Design review of a nanobody against the antitoxin HigA

The starting design is a nanobody that sets all three of its CDR loops against a bacterial addiction module antidote protein of the HigA family. Computed assessments of modelled structures, rather than laboratory measurements, lie behind every contact and outcome described here. Numbering is sequential along each chain and follows no antibody scheme.

Target sequence: MAKLLKNPHPGEILQEEFLEPLGLSQNALAQAIGVPANRINEIIRGRRGITADTDLRLARFFALSEGYWLRLQNVYDMMEARREVGKAIGKIKPFSASGSAADPPSAPAGRRLYA

Starting nanobody: QVQLVESGGGLVQAGGSLRLSCAVSGRTVVLLAVGWFRQAPGKEREFVAGINFLEDTTYVADSAKGRFTISRDNAKNSVYLQMDSLKPEDTALYYCAAKDLLLDRDGYLDGDADYWGQGTQVTVSS

Folding the sequences together gives this model.
């Protein structure tokens, strides 16, 4: 039976993929983006999620697209939620609109993975 | 270093089934959008099926709809393509490809894949 692989919290990614390779401390980051150091610490420790406010500050500082951190947070949150409530979700019957068939989404174009 | 390694190809009779595997190393598959592509001799490479970063968002090409199912197994860090009711026209070299969420610095997730496997041959005889 296979175990779930670790679902990395955005704080782990911030620490391992950004702060450590760049030699930046949590305090230096917090000062640079104008937030309390405790916020950065709690994010790194996995005790606090990344909000839109924090995403905008981090994306600006690291020259990333707005929403970069929110996308990582969304993946984390969805995977954690599935592990916790996945069986209950499977019991929910999808809504069926008015008997008309909805067109399914089109497959992505040839070399793209999704629309 | 991220690597994708396909397996599970082979020779199968029409109407049969195969399960292709894409084993991922160097990145947790949770952070990847993964897709299968195929190329028959003399034809352009075409999309077969894909699964987004969120497991419930999948896409299957019209030619494979109802016959092929893509899934992700986070514990094995792998993605699978279950191919049922195979037809001779499914004969092709099948590639696993992935888009990495960590590499998407510009916010466009609809670009070309960041990683490609070397492919696994599927041959369907009549």
């Amino acid at each position: 039976m296979a175990k779930l692989l670790k679902n990395p919290h955005p704080g782990e990614i911030l620490q391992e993929e950004f702060l450590e390779p760049l030699g930046l401390s949590q305090n230096a980051l917090a000062q640079a983006i104008g937030v309390p150091a405790n916020r950065i610490n709690e994010i790194i420790r996995g005790r606090r999620g990344i909000t839109a406010d924090t995403d905008l500050r981090l994306a600006r500082f690291f020259a990333l697209s707005e929403g970069y951190w929110l996308r990582l947070q969304n993946v984390y949150d969805m995977m954690e939620a599935r592990r916790e409530v996945g069986k209950a979700i499977g019991k929910i019957k999808p809504f069926s609109a008015s008997g008309s068939a909805a067109d399914p989404p089109s497959a992505p174009a040839g070399r793209r993975l999704y629309a | 270093q991220v690597q994708l390694v396909e397996s599970g190809g082979g020779l199968v009779q029409a109407g049969g089934s195969l399960r292709l595997s894409c084993a991922v190393s160097g990145r947790t598959v949770v952070l990847l959008a993964v897709g299968w592509f195929r190329q028959a001799p003399g034809k352009e490479r075409e999309f077969v099926a894909g699964i987004n970063f969120l497991e419930d968002t999948t896409y299957v090409a019209d030619s494979a709809k109802g016959r092929f199912t893509i899934s992700r197994d986070n514990a094995k860090n792998s993605v699978y393509l279950q191919m049922d009711s195979l037809k001779p026209e499914d004969t092709a070299l099948y590639y696993c490809a992935a888009k990495d969420l960590l590499l998407d610095r510009d916010g466009y997730l609809d670009g070309d894949a960041d990683y490609w496997g070397q492919g696994t041959q599927v041959t369907v005889s009549s």

In CDR3, the binder's Leu101 and Leu102 lie against target helices, reaching Ile13, Glu17, Arg71 and Leu72 between them, while its Asp110 forms a salt bridge with Arg112 in the target's C-terminal tail. In CDR2, Leu54 rests on the target's Val75 and Met78, and Asp56 pairs with the target's Arg82. In CDR1, Thr28 and Leu31 meet the target's Pro8. Each trial mutates the binder and is compared with the incumbent, the best design up to that point.

If we introduce A97R+D110G, the prediction is much looser binding. The variant cannot be placed reliably on the target. Ala97 only grazes the target's Leu113, and arginine may be too large there, while glycine removes the carboxylate that pairs with the target's Arg112. Either could be responsible.

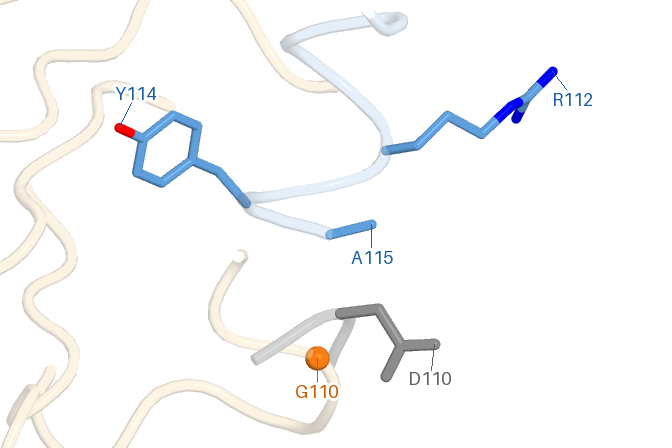
D110G beside the target's Arg112, Tyr114 and Ala115, with the old side chain in gray, the new one in orange and target residues in blue. Only one of the repeated predictions is pictured each time, with dashes for its possible hydrogen bonds; some don't hold up in repeat predictions, and the text doesn't count them.

Introduced into the incumbent, A97E+L102M produces a predicted loss in binding. No dependable pose emerges. Glutamate puts a charge near the target's hydrophobic Leu113, and flexible methionine may fit less snugly than Leu102 among the target's Ile13, Glu17 and Leu72.

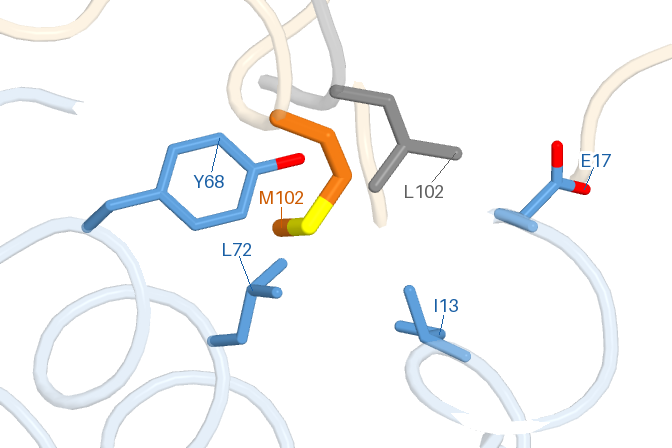
L102M, overlaid on the incumbent's pose, with the target's Ile13, Glu17, Tyr68 and Leu72.

With L54F+D104S, binding is expected to decrease relative to the incumbent. The placement is uncertain, so only the old contacts offer clues. Phenylalanine changes the shape presented to the target's Val75 and Met78, and serine removes a negative charge from the edge of the target's Tyr68 and Arg71.

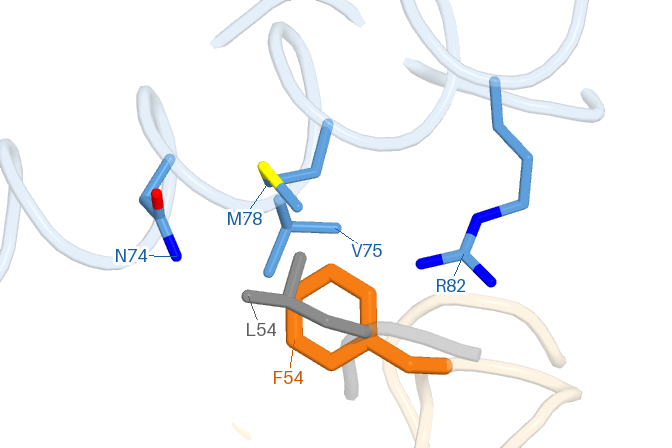
L54F with the target's Asn74, Val75, Met78 and Arg82.

The L102Y+L109N variant's affinity is estimated to be far lower than the incumbent's. Its position on the target is unresolved. Tyrosine may crowd the helical site that holds Leu102, while polar asparagine is probably a poor substitute for Leu109 against the ring of the target's Tyr114.

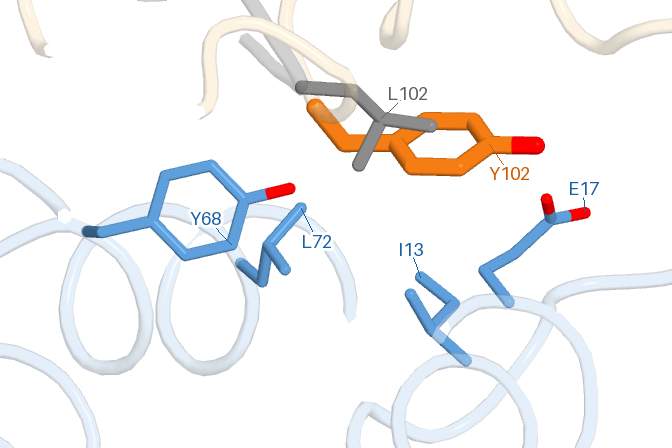
L102Y with the target's Ile13, Glu17, Tyr68 and Leu72.

D104N+D106N is probably much looser than the incumbent, going by the prediction. No convincing complex is modelled. The two CDR3 aspartates make only faint contact, Asp104 with the target's Tyr68 and Arg71 and Asp106 with its Ser65. Since the amides keep nearly the same shape, lost charge or altered hydrogen bonding within the loop is the likelier cause.

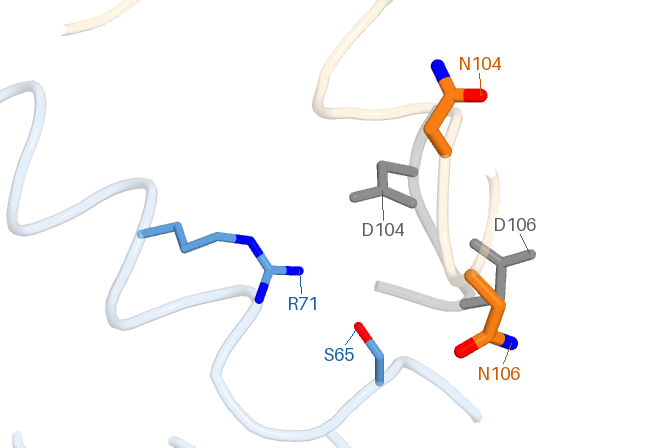
D104N and D106N with the target's Ser65 and Arg71.

For V30I+G111E, predicted affinity increases over the incumbent. Val30 in CDR1 only brushes the target's Asn7, Val75 and Met79, whereas isoleucine, one carbon larger, sits firmly against all three. Glu111 finds no lasting partner, so better filling at position 30 is the more plausible explanation, though it is not tested alone.

The binder also shifts. Its Asp104 now touches the target's Leu64 and hydrogen bonds to the backbone of Ser65, and its Tyr59 reaches the target's Arg112, while its Leu31, Phe37 and Asn77 lose contacts. Both mutations carry forward.

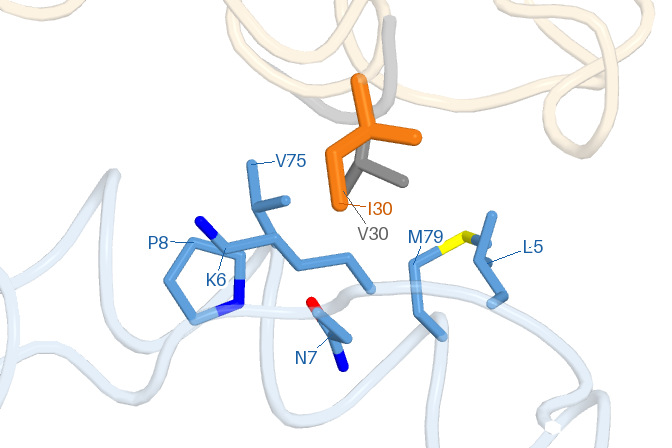
V30I with the target's Leu5, Lys6, Asn7, Pro8, Val75 and Met79.

If we introduce Y59D+Y108E, we expect far weaker binding. The model settles on no trustworthy arrangement. Both tyrosines lean on the target's Arg112, and Tyr59 also meets its Ala107. Acids might seem natural partners for an arginine-rich tail, but the result suggests that ring surface is worth more at one or both positions.

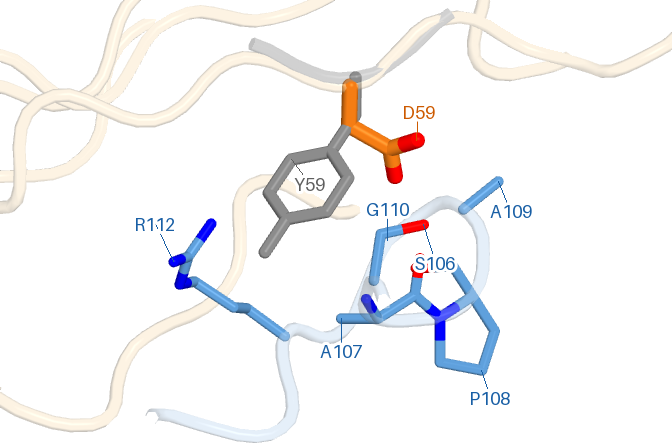
Y59D, overlaid on the incumbent's pose, with the target's Ser106 through Gly110 and Arg112.

Applied to the incumbent, L102V+D104S produces a large predicted loss. The binding geometry is left undetermined. Valine has less reach toward the target's Ile13, Glu17 and Leu72. Asp104 by now hydrogen bonds to both the backbone and side chain of the target's Ser65 and forms a salt bridge with its Arg71, a combination that serine cannot reproduce.

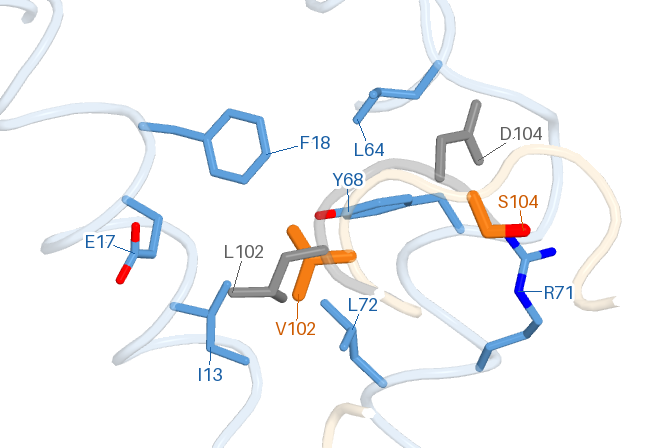
L102V and D104S, overlaid on the incumbent's pose, with target residues including Ile13, Glu17, Tyr68, Arg71 and Leu72.

Once T28W+L54W+T57N is in place, binding is expected to increase greatly. Thr28 merely skims the target's Lys6 and Pro8, but tryptophan spreads across both, extends to Glu12 and Glu16, and touches and hydrogen bonds to Glu17. An indole suits such a patch, offering a broad face for proline and the aliphatic parts of charged side chains, plus a hydrogen bond donor. The binder's neighbouring Arg27 gains salt bridges to the target's Glu16 and Glu17.

In CDR2, Trp54 keeps the target's Val75, trades Met78 for Tyr114 and hydrogen bonds through its backbone to Arg82. Position 57 has no stable contact before or after. The binder's Leu101 leaves the target's Arg71 and Leu72, and its Tyr59 leaves Arg112. The CDR1 contacts look like the main gain, but the three mutations share the result and all enter the incumbent.

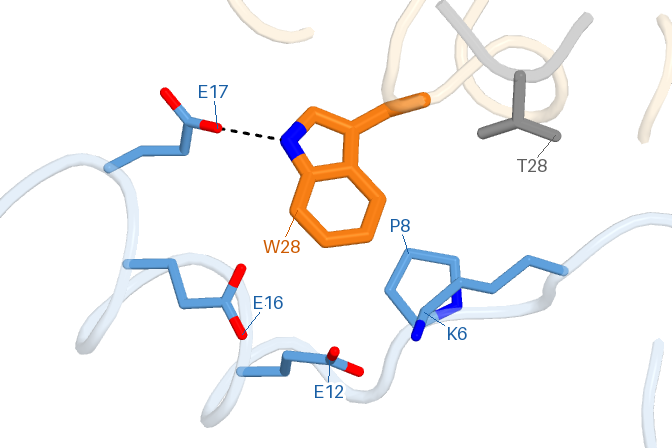
T28W with the target's Lys6, Pro8, Glu12, Glu16 and Glu17.

The affinity of I30M+W54L is estimated to be lower than the incumbent's. Met30 retains the target's Leu5, Asn7, Pro8 and Met79 but lets go of Val75. Leu54 moves to the target's Met79 and Arg82, giving up Val75, Tyr114 and the backbone hydrogen bond. The binder's Arg27 also loses its salt bridge to the target's Glu17. Neither mutated position now covers Val75, which may contribute to the drop.

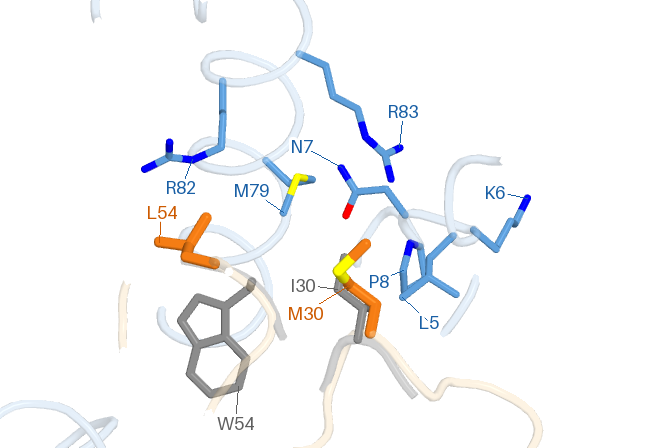
I30M and W54L with the target's Leu5 through Pro8, Met79, Arg82 and Arg83.

E55A+L102F+D110N comes out as probably looser than the incumbent. Phe102 preserves leucine's contact with the target's Glu17 and the backbone hydrogen bond to Tyr68, and even adds Ile13. The two acids removed are marginal, Glu55 near the target's Arg82 and Asp110 near its Gly110. However, the binder's Arg27 and Trp28 both lose close contact with the target's Glu16, so the larger ring may gain locally at CDR1's expense.

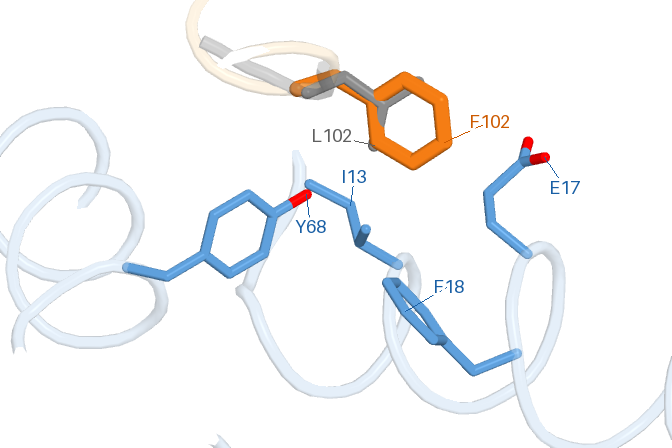
L102F with the target's Ile13, Glu17, Phe18 and Tyr68.

For N57D+Y59E+G107F, computed affinity decreases. Tyr59 lies along the target's Ala107, Pro108 and Ala109 and hydrogen bonds to their backbone, whereas glutamate only skims the tail. Asp57 just reaches the target's Leu113. Phe107 adds contacts with the target's Arg71 and Tyr114, and the binder's Phe47 and Tyr108 pick up tail arginines, but these apparently do not compensate. As with Y59D, the lost tyrosine is a reasonable suspect.

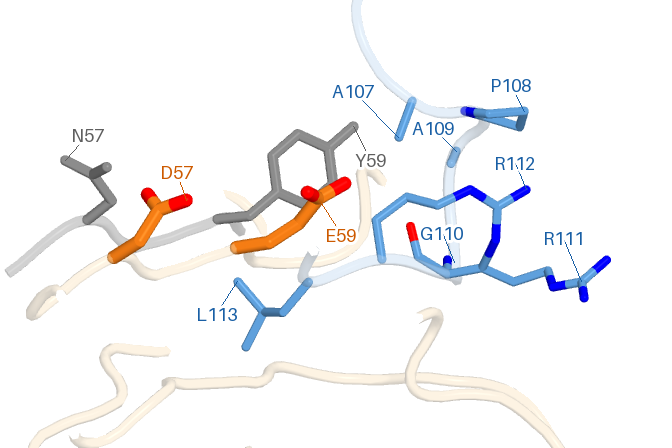
Y59E and N57D with the target's tail from Ala107 to Leu113.

If we introduce W28T+Y108N, the model anticipates much looser binding. Threonine retains only the target's Pro8 from the broad tryptophan footprint, and Asn108 swaps tyrosine's contact with the target's Arg111 for glancing touches farther along the tail. The binder shifts, and its Arg27 loses the salt bridge to the target's Glu16. Its Leu102 regains the target's Ile13 and Leu72, seemingly a poor exchange for two aromatic rings.

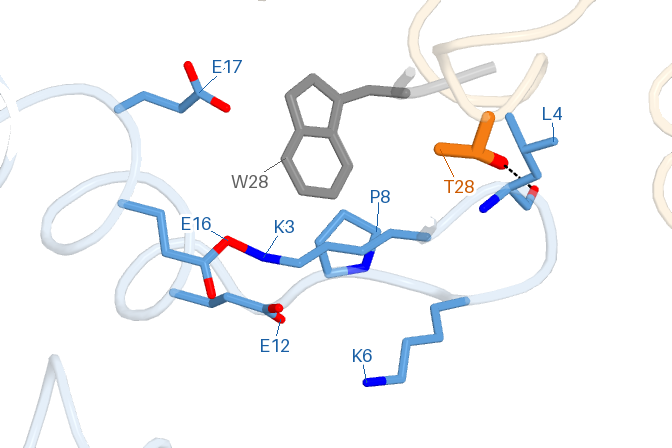
W28T with target residues including Lys6, Pro8, Glu12, Glu16 and Glu17.

Added to the incumbent, V29N+T58N+D110S produces a steep predicted loss in binding. No reliable pose is found. Thr58 has no persistent target contact and Asp110 very little, so the clearest cost is replacing the hydrophobic Val29 against the target's Leu5 with a polar amide. Effects on loop shape are also possible.

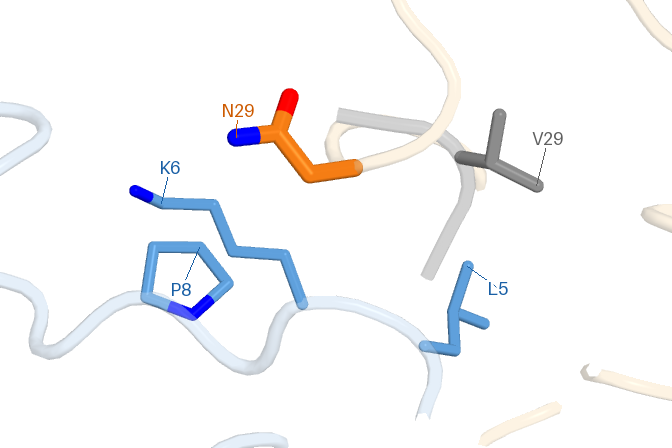
V29N, overlaid on the incumbent's pose, with the target's Leu5, Lys6 and Pro8.

With R27E+L31Q, binding is expected to fall far below the incumbent's. The variant lacks a credible placement, and both changes look chemically unfavorable. Glu27 would face the target's Glu16 and Glu17 with like charge where arginine makes salt bridges, and Gln31 would bring a polar group to the target's Leu72 and Val75, where leucine sits.

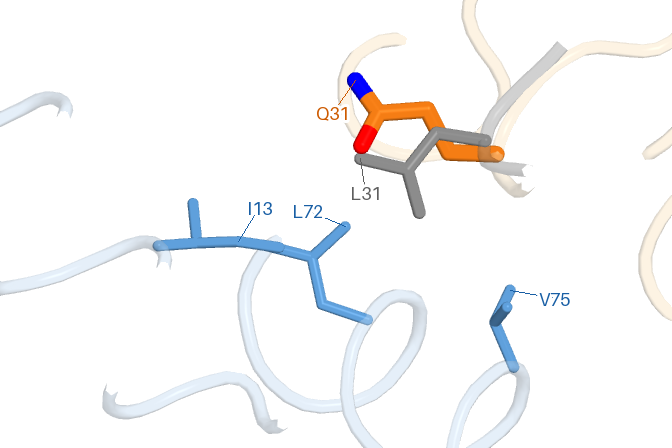
L31Q, overlaid on the incumbent's pose, with the target's Ile13, Leu72 and Val75.

The W28T+I30V variant's affinity is estimated to be much lower than the incumbent's. Thr28 again holds only the target's Pro8, and Val30 makes faint contacts where isoleucine is well seated. The pose moves, and the binder's Arg27 loses both salt bridges, although its Leu31 and Phe53 find new hydrophobic contacts. Both W28T variants disturb Arg27, suggesting that the tryptophan helps position its neighbour.

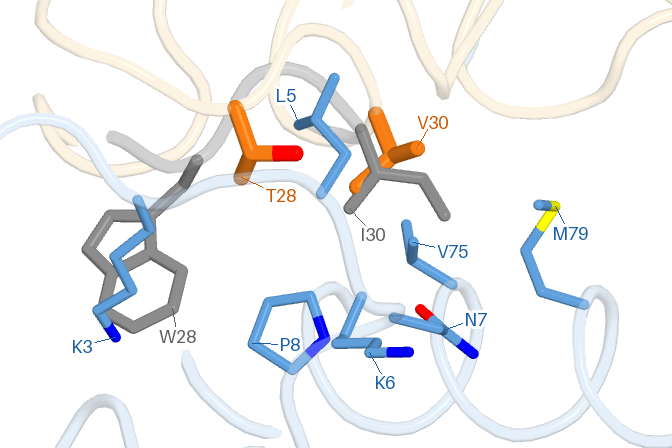
W28T and I30V with the target's Lys3, Leu5 through Pro8, Val75 and Met79.

R27K+Y108F is predicted to be probably tighter than the incumbent. Lysine keeps the salt bridges to the target's Glu16 and Glu17, and phenylalanine keeps the contact with its Arg111, suggesting that neither the guanidinium nor the hydroxyl is essential. The binder's Tyr59 loses the target's Ala107. These contacts do not explain the gain. Both mutations are retained.

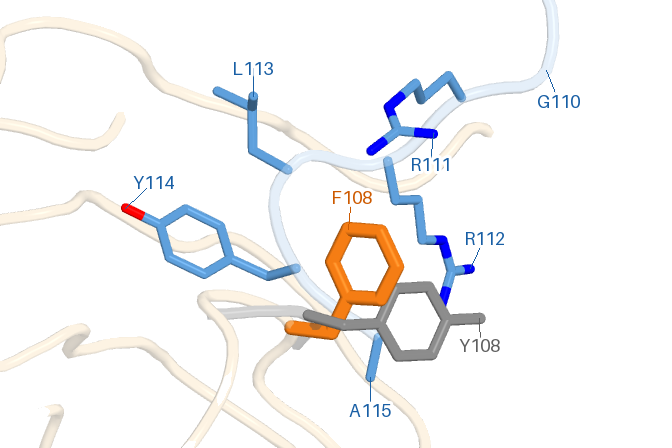
Y108F with the target's tail from Gly110 to Ala115.

For E55G+L109A, modelled affinity decreases relative to the incumbent. The smaller residues give up light contacts, Glu55 with the target's Arg82 and Leu109 with its Leu113. The binder shifts, bringing its Ala33 to the target's Leu113 and its Leu101 to Leu72 and Val75. The contacts leave the loss largely unexplained, though either loop may have become less well supported.

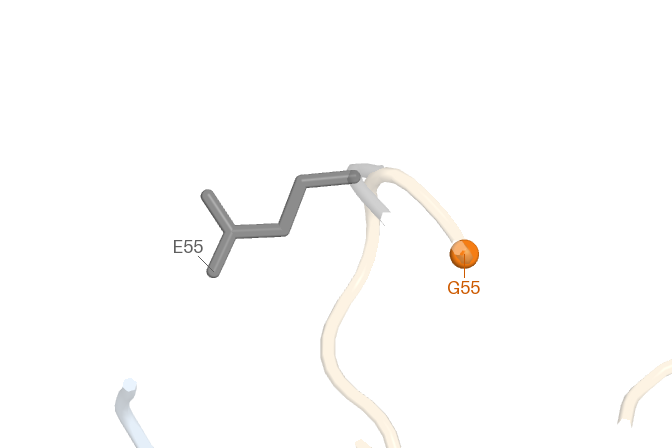
E55G, with the old binder overlaid on the new pose and no target residue near enough to draw.

The best design overall is the incumbent established by R27K+Y108F, which carries R27K+T28W+V30I+L54W+T57N+Y108F+G111E relative to the start. It is predicted to bind far better than the starting nanobody, and its interface is modelled with confidence.

Final nanobody: QVQLVESGGGLVQAGGSLRLSCAVSGKWVILLAVGWFRQAPGKEREFVAGINFWEDNTYVADSAKGRFTISRDNAKNSVYLQMDSLKPEDTALYYCAAKDLLLDRDGFLDEDADYWGQGTQVTVSS

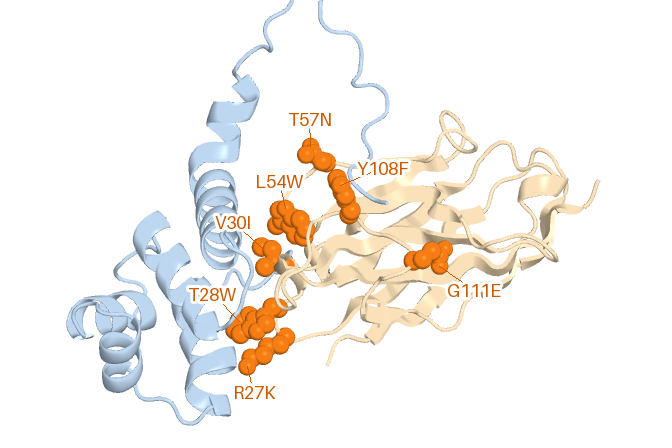
The whole final complex, with the target in pale blue, the binder in pale orange and side chains that differ from the start as orange spheres.

The predictions favor a binder anchored through CDR1, with the caveat that every trial combines mutations and individual roles are inferred. Position 27 wants a positive charge for the target's Glu16 and Glu17, and position 28 a tryptophan spanning the target's Lys6, Pro8 and adjacent glutamates. Val29, Ile30 and Leu31 supply hydrophobic surface for the target's Leu5, Met79 and Leu72, with isoleucine preferred to valine or methionine at position 30.

In CDR2, the predictions favor Trp54 against the target's Val75 and Tyr59 along its tail. In CDR3, they favor Leu102 beside the target's Glu17 and Tyr68, Asp104 for the target's Ser65 and Arg71, and an aromatic ring at position 108 against the target's Arg111. The changes to avoid are an acid at 27, polar residues at 29 or 31, shrinking Trp28, resizing Leu102, neutralizing Asp104, and trading the rings at 59 and 108 for acids simply because the tail is basic.